# Designing a nanobody against N(4)-acetylcytidine amidohydrolase

The target is N(4)-acetylcytidine amidohydrolase from Haemophilus influenzae: MQPNDITFYQRFEADILAGRKTITIRDKSESYFKAGDILRVGRFEDNQYFCTIEVLSVSPITLDELTEQHAKQENMGLAELREVIKTIYPNESEFWVIEIRLVN

The starting nanobody, numbered sequentially rather than by an antibody scheme: QVQLVETGGGLVQPGGSLRLSCTASGFLFSFFYMNWVRQAPGKGLEWLSLINPFGDITSYADSVKGRFTISRDNAKNTLYLQMNSLQPDDTAVYFCARNKPFHRNPGIEYIAHWGQGTQVTVSS

Modelled complex:
Amino acid sequence: MQPNDITFYQRFEADILAGRKTITIRDKSESYFKAGDILRVGRFEDNQYFCTIEVLSVSPITLDELTEQHAKQENMGLAELREVIKTIYPNESEFWVIEIRLVN
Amino acid sequence: QVQLVETGGGLVQPGGSLRLSCTASGFLFSFFYMNWVRQAPGKGLEWLSLINPFGDITSYADSVKGRFTISRDNAKNTLYLQMNSLQPDDTAVYFCARNKPFHRNPGIEYIAHWGQGTQVTVSS
Repeated sequence: MQPNDITFYQRFEADILAGRKTITIRDKSESYFKAGDILRVGRFEDNQYFCTIEVLSVSPITLDELTEQHAKQENMGLAELREVIKTIYPNESEFWVIEIRLVN
Repeated sequence: QVQLVETGGGLVQPGGSLRLSCTASGFLFSFFYMNWVRQAPGKGLEWLSLINPFGDITSYADSVKGRFTISRDNAKNTLYLQMNSLQPDDTAVYFCARNKPFHRNPGIEYIAHWGQGTQVTVSS
């Protein structure tokens, strides 16, 4: 069984599967992906595989540089997006926008 | 401000039981894998147990498997350790610990935040 390459919280699974969430914002530890990578995706809470994605791009960003377009691609409001990122990464200031699409 | 506060330590006789609690604040408790770790007098840190955010997947160090039970109550932002069949070798400071974001692996190297610890002493 191949391990998952990346995980998402369960609350985002439906949005990814429906194409409503097309980016994820990660810290430096997950900035090594590159365009064309094919990733197995698991649910963070239990590592259960649920889909496969292709990485389309990886670009650096800060919280202040987030836009309404990023929020739309995350399927949430911009204020909410900033709060979710701060909650997950309370001590980080540099992030990467990973653009994804569903494979299959 | 991330805070983890352990309670429930104390003196117990060999063969006895204790239940430790850890109250979490300053972060979304249900987003993180949580751990118990201990440090015996003059020894290094020993990872003991891990629980996933849902509370339904657990793992244990061989030294405590079958005697200790990790659990969590996400509605109360509280992590628990039920310790049974305690022996003098279990004497240690016990720490509640939170993993780094997006890390689900057991081990000290994956821990980002620690509580102050609570003393457990097993002695006749």

All structures here, and all verdicts on whether a change helps, harms or maintains binding, are computed rather than measured.

1. What does L28T/Y33W/I57N do to the starting nanobody? Predicted binding is weaker. Two aliphatic side chains in the binding loops CDR1 and CDR2 turn polar, while Tyr33 trades its phenol for a bulkier indole. Neither design can be placed reliably on the target, so contacts cannot explain the result, and the start remains the incumbent, the best design so far.

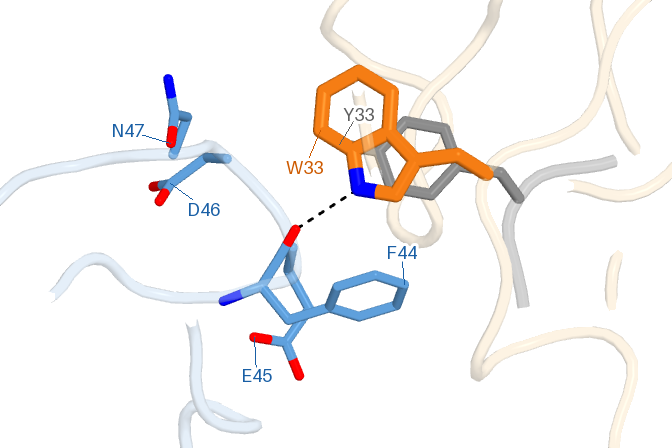
Y33W, with the old side chain in gray, the new one in orange, and target Phe44, Glu45, Asp46 and Asn47 in blue. These views use one predicted model apiece and draw its polar contacts as dashes; the text goes by what most predictions agree on, which may be fewer bonds.

2. How does F32L/P53K/F54Y fare? The calculation disfavors it. The nanobody loses an aromatic ring in CDR1 and gains a positive charge and a hydroxyl in CDR2. Its position on the target stays uncertain, and no single change can be blamed.

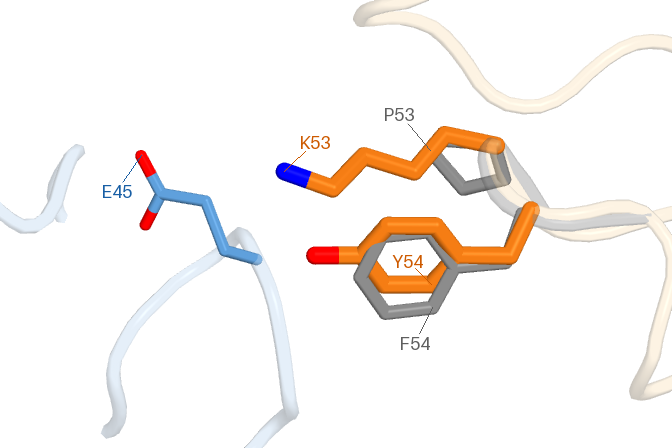
F54Y and P53K with target Glu45, the old binder laid onto the new pose.

3. What about R104T alone? Predicted binding is slightly weaker. A long, positively charged side chain in CDR3 becomes short and neutral, which is not enough to settle the nanobody into a dependable binding mode.

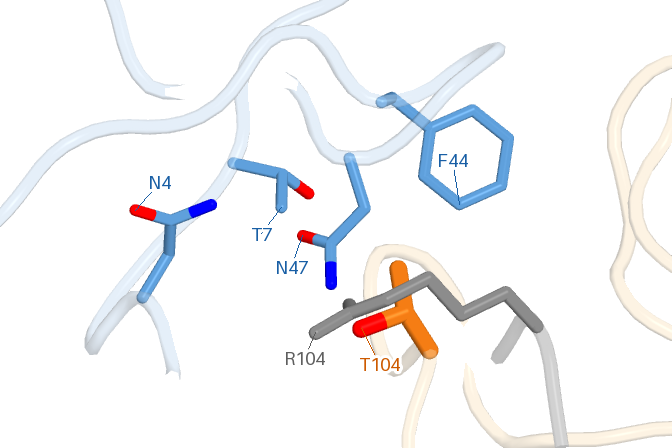
R104T with target Asn4, Thr7, Phe44 and Asn47.

4. Does Y33F/F54N/R104S help? It is predicted to be damaging. The variant removes a hydroxyl from CDR1, a ring from CDR2 and a charge from CDR3. Without a trustworthy model of the complex, there is no telling which loss matters.

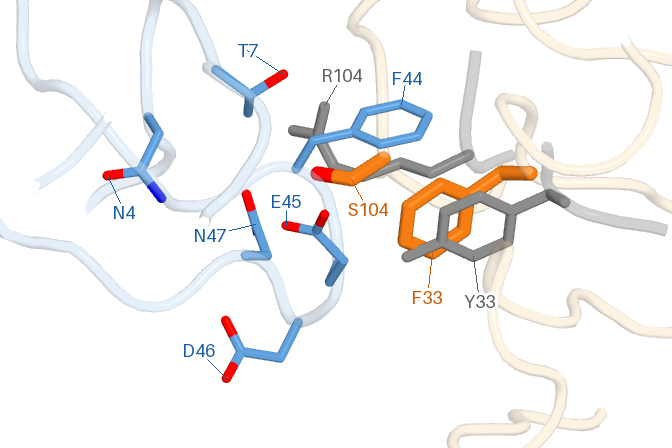
R104S and Y33F with target Asn4, Thr7, Phe44, Glu45, Asp46 and Asn47.

5. What comes of L28A/F54N/E109S? This variant is disfavored by the calculation. The nanobody gives up hydrophobic surface at Leu28 and Phe54, along with the negative charge of Glu109 in CDR3. How it meets the target remains unresolved.

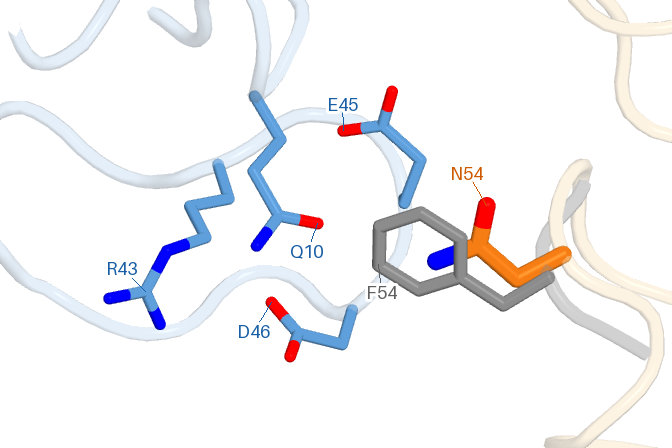
F54N with target Gln10, Arg43, Glu45 and Asp46.

6. How does F54N do by itself? Predicted binding is weaker. At this CDR2 position the calculation prefers a phenyl ring to a small polar amide, which may partly account for the previous two results. There are no reliable contacts to show why, and the start is still the incumbent.

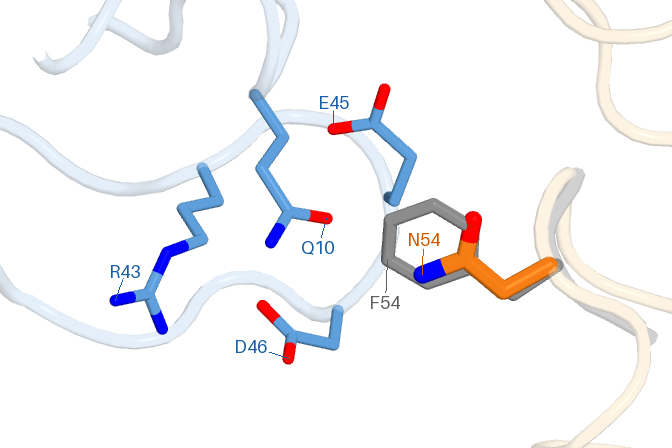
F54N alone, with target Gln10, Arg43, Glu45 and Asp46.

7. What happens with P53L/R104T/N105R? It is predicted to stabilize the complex and becomes the incumbent. The nanobody now has a well-defined position. Its Leu53 in CDR2 rests against target Phe44 and Glu45. In CDR3, Thr104 lies against target Phe44 and Asn47 and hydrogen-bonds to the latter, while Arg105 hydrogen-bonds to the backbone of target Asn4. Leucine plausibly covers the target's ring better than proline, and threonine offers a methyl for packing beside a hydroxyl for bonding. Yet R104T alone was slightly disfavored, so the credit goes to the combination.

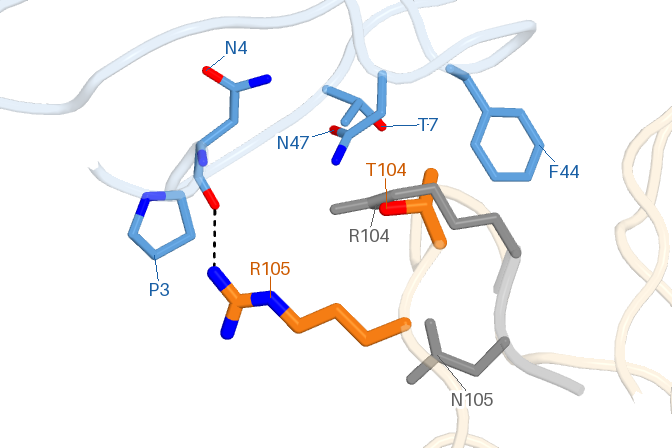
R104T and N105R with target Pro3, Asn4, Thr7, Phe44 and Asn47.

8. Does L28T/Y110G/A112D help? The calculation favors it, and all three changes carry forward. Nanobody Leu28 leaned on target Thr87, whereas the shorter Thr28 makes no lasting contact. CDR3 positions 110 and 112 have none before or after. Elsewhere, nanobody Phe102 gains contact with target Phe44, Phe31 loses its packing and backbone hydrogen bond with target Tyr9, and Pro101 leaves target Ile88. These contacts do not readily explain the gain, which might come from an effect on loop shape.

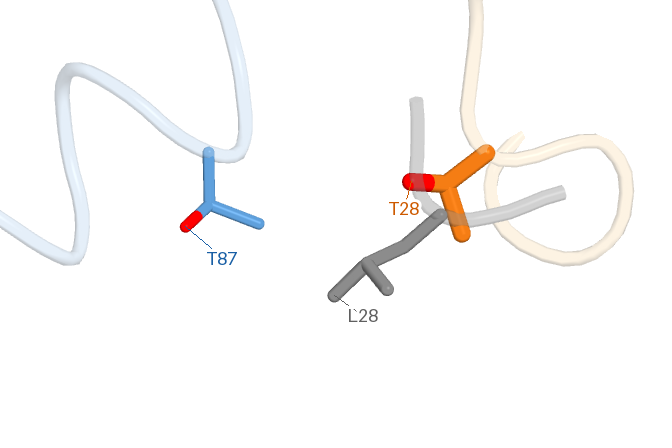
L28T with target Thr87.

9. What is the effect of R105T? It is predicted to be tolerated, with binding about the same, so the incumbent keeps Arg105. That arginine now lies against target Pro3, while threonine finds no steady partner. Nanobody Pro101 regains target Ile88, but Tyr33 loses a hydrogen bond to the backbone of target Glu45, and Phe102 parts from target Phe44. The arginine's contact appears dispensable.

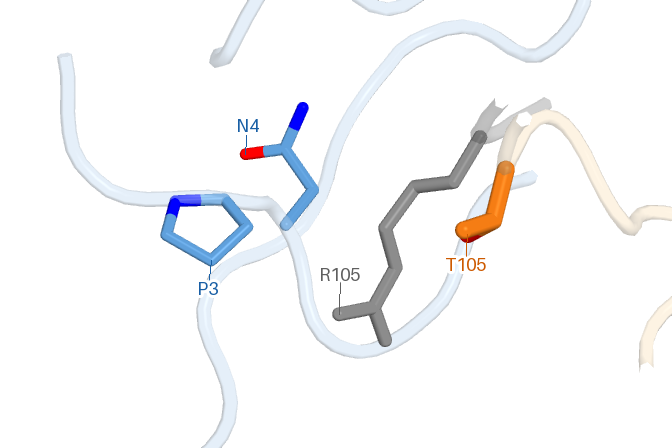
R105T with target Pro3 and Asn4.

10. How does T28L/E109S/G110A compare? It is predicted to destabilize the complex. The restored Leu28 meets target Thr87 again, while nanobody positions 109 and 110 still have no stable contact. Nanobody Phe31 and Pro101 pick up target Tyr9 and Ile88, respectively, and His103 hydrogen-bonds to target Ser29, but Phe102 loses target Phe44 and Arg105 loses target Pro3. Added contacts evidently do not guarantee a better design. The cost may lie in CDR3 conformation, though this variant cannot separate the causes.

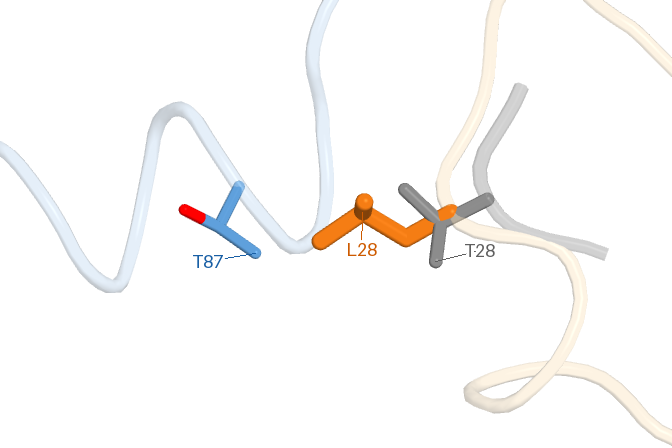
T28L with target Thr87.

11. What does N52Y do? Predicted binding is far stronger, and this variant becomes the incumbent. In CDR2, Asn52 made a hydrogen bond to the backbone of target Glu45; Tyr52 instead lies against target Asp46 and Asn47. Nanobody Phe31 recovers its packing and backbone hydrogen bond with target Tyr9, which Leu53 now reaches too. Meanwhile, nanobody Tyr33 loses its bond to the backbone of target Glu45, and Arg105 leaves target Pro3. A broad ring with a polar tip probably suits this polar loop, covering more of it and perhaps seating the neighboring residues better.

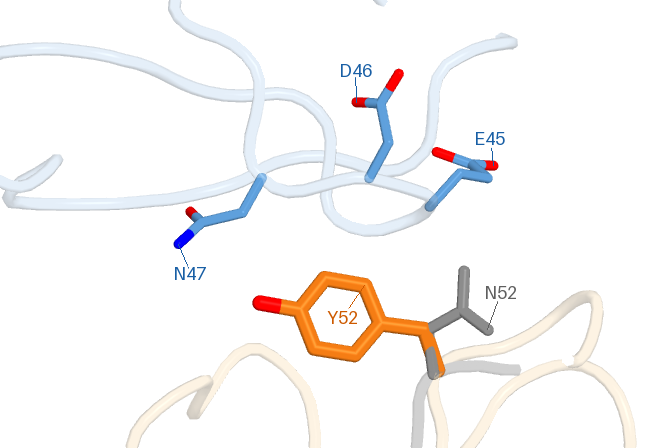
N52Y with target Glu45, Asp46 and Asn47.

12. What follows from Y33H/Y52N/L53P? The calculation strongly disfavors it. In the incumbent, Tyr33 sits against target Phe44 and hydrogen-bonds to its backbone, Tyr52 covers target Asp46 and Asn47, and Leu53 spans target Tyr9, Phe44 and Glu45. With all three replaced, the nanobody can no longer be placed reliably. The smaller side chains probably strip away too much of its hold on this loop.

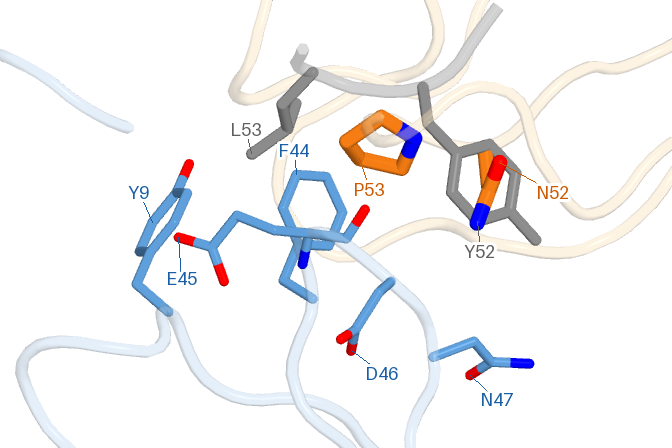
L53P and Y52N with target Tyr9, Phe44, Glu45, Asp46 and Asn47.

13. How does T28H/F31W/H113N fare? Predicted binding is much weaker. In CDR1, His28 presses against target Thr87, which Thr28 only grazed. Trp31 keeps the contacts of Phe31 with target Tyr9 and Thr87 and adds Arg11 and Ile88, and nanobody Phe32 also reaches Ile88. Nanobody position 113 just brushes target Asn91 either way. In CDR3, however, Phe102 loses its backbone hydrogen bond to target Thr7 and its contact with Phe8, and His103 loses its bond to target Ser29. A bulkier CDR1 may gain its contacts at the expense of CDR3, although no change is isolated here.

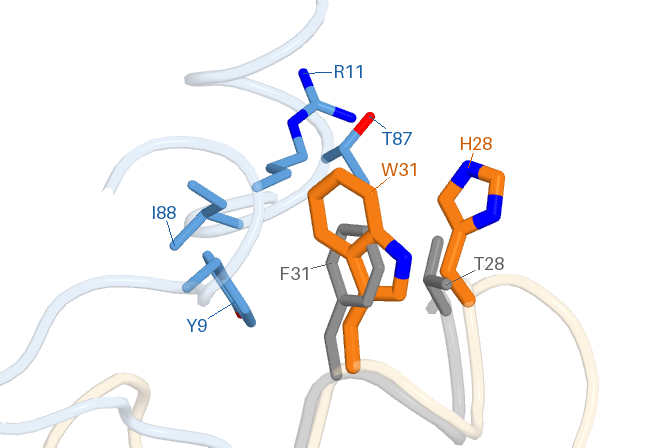
F31W and T28H with target Tyr9, Arg11, Thr87 and Ile88.

14. What about Y33F/L53P/I57T? It is predicted to be severely damaging. Nanobody Phe33 lacks the hydroxyl that probably bonds to the backbone of target Phe44, Pro53 lacks the reach of leucine, and Thr57 is smaller and more polar than the isoleucine that touched target Asp46. The binding mode again becomes uncertain. Both variants that lose it contain L53P, which makes that change a suspect without proving it responsible.

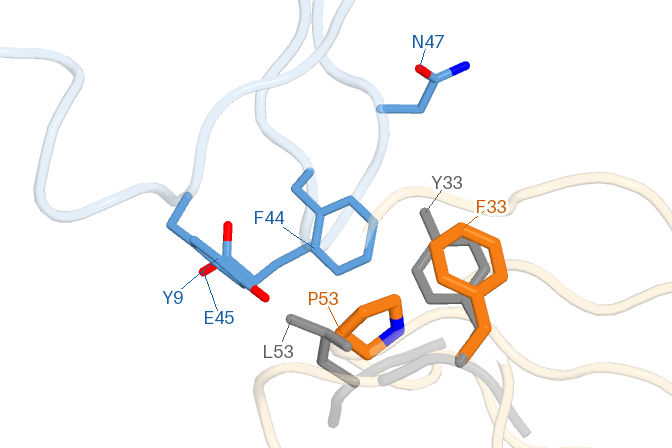
L53P and Y33F with target Tyr9, Phe44, Glu45 and Asn47.

15. What is the effect of P101I? It is predicted to destabilize the complex greatly. Isoleucine at this CDR3 position touches target Ile88 and Tyr89 just as proline did, but its neighbors fare differently. Phe102 loses its backbone hydrogen bond to target Thr7 and its contact with Phe8, and His103 no longer bonds to target Ser29. New contacts from nanobody Phe31 to target Ile88 and from Phe102 to target Glu30 do not compensate. Proline's constrained backbone likely holds the loop in a shape that hydrophobic bulk alone cannot maintain.

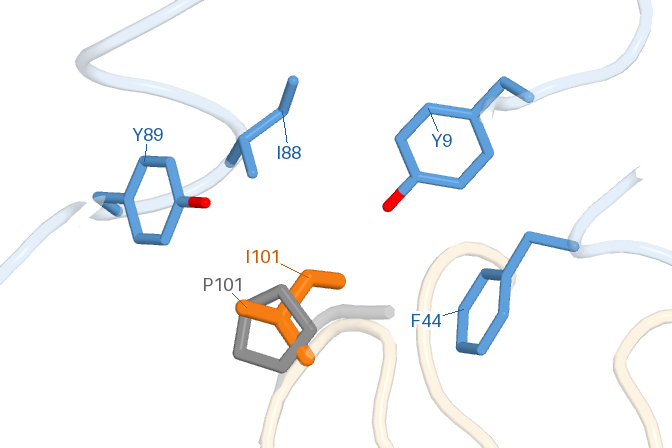
P101I with target Tyr9, Phe44, Ile88 and Tyr89.

The best design overall is variant 11, which carries L28T/N52Y/P53L/R104T/N105R/Y110G/A112D. Its interface is modelled with confidence, and its predicted binding is far stronger than that of the start.

Its sequence: QVQLVETGGGLVQPGGSLRLSCTASGFTFSFFYMNWVRQAPGKGLEWLSLIYLFGDITSYADSVKGRFTISRDNAKNTLYLQMNSLQPDDTAVYFCARNKPFHTRPGIEGIDHWGQGTQVTVSS

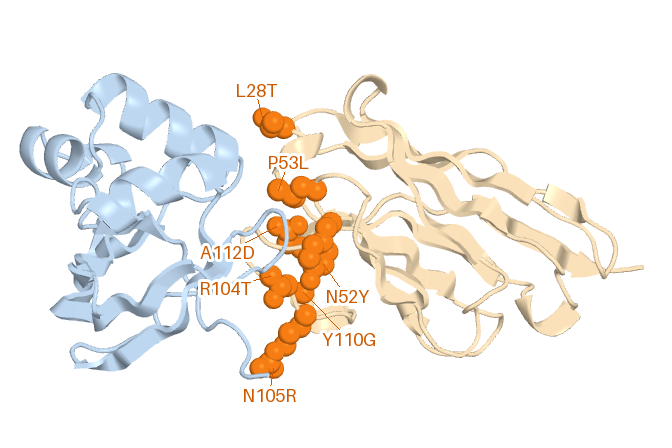
The whole final complex, with the target in pale blue, the binder in pale orange and side chains that differ from the start as orange spheres.

On this target, the predictions favor covering the loop from Phe44 to Asn47 with mostly aromatic and aliphatic side chains. The clearest case is nanobody Tyr52 over target Asp46 and Asn47. Nanobody Phe54, preferred to asparagine in the starting design, meets target Glu45, while Leu53 bridges the loop and target Tyr9, and Ile57 touches target Asp46. The hydroxyl-bearing nanobody residues Tyr33 and Thr104 both lie against target Phe44.

The predictions also favor proline at nanobody position 101, against target Ile88 and Tyr89. Next to it, the aromatic Phe102 nestles among target Phe8, Tyr9, Arg26, Phe44, Ile88 and Tyr89 and bonds through its backbone to Thr7, while the polar His103 bonds to target Ser29. From CDR1, Phe31 engages target Tyr9 and Thr87. Nanobody position 105 is more forgiving, accepting arginine or threonine.

The calculation disfavors swapping nanobody Pro101 for isoleucine, shrinking the side chains that cover the target's Phe44 loop (especially in combinations that include Pro53), and the combination that enlarges CDR1. Extra contacts appear to be a poor trade when CDR3 loses its hold on target Thr7, Phe8 and Ser29.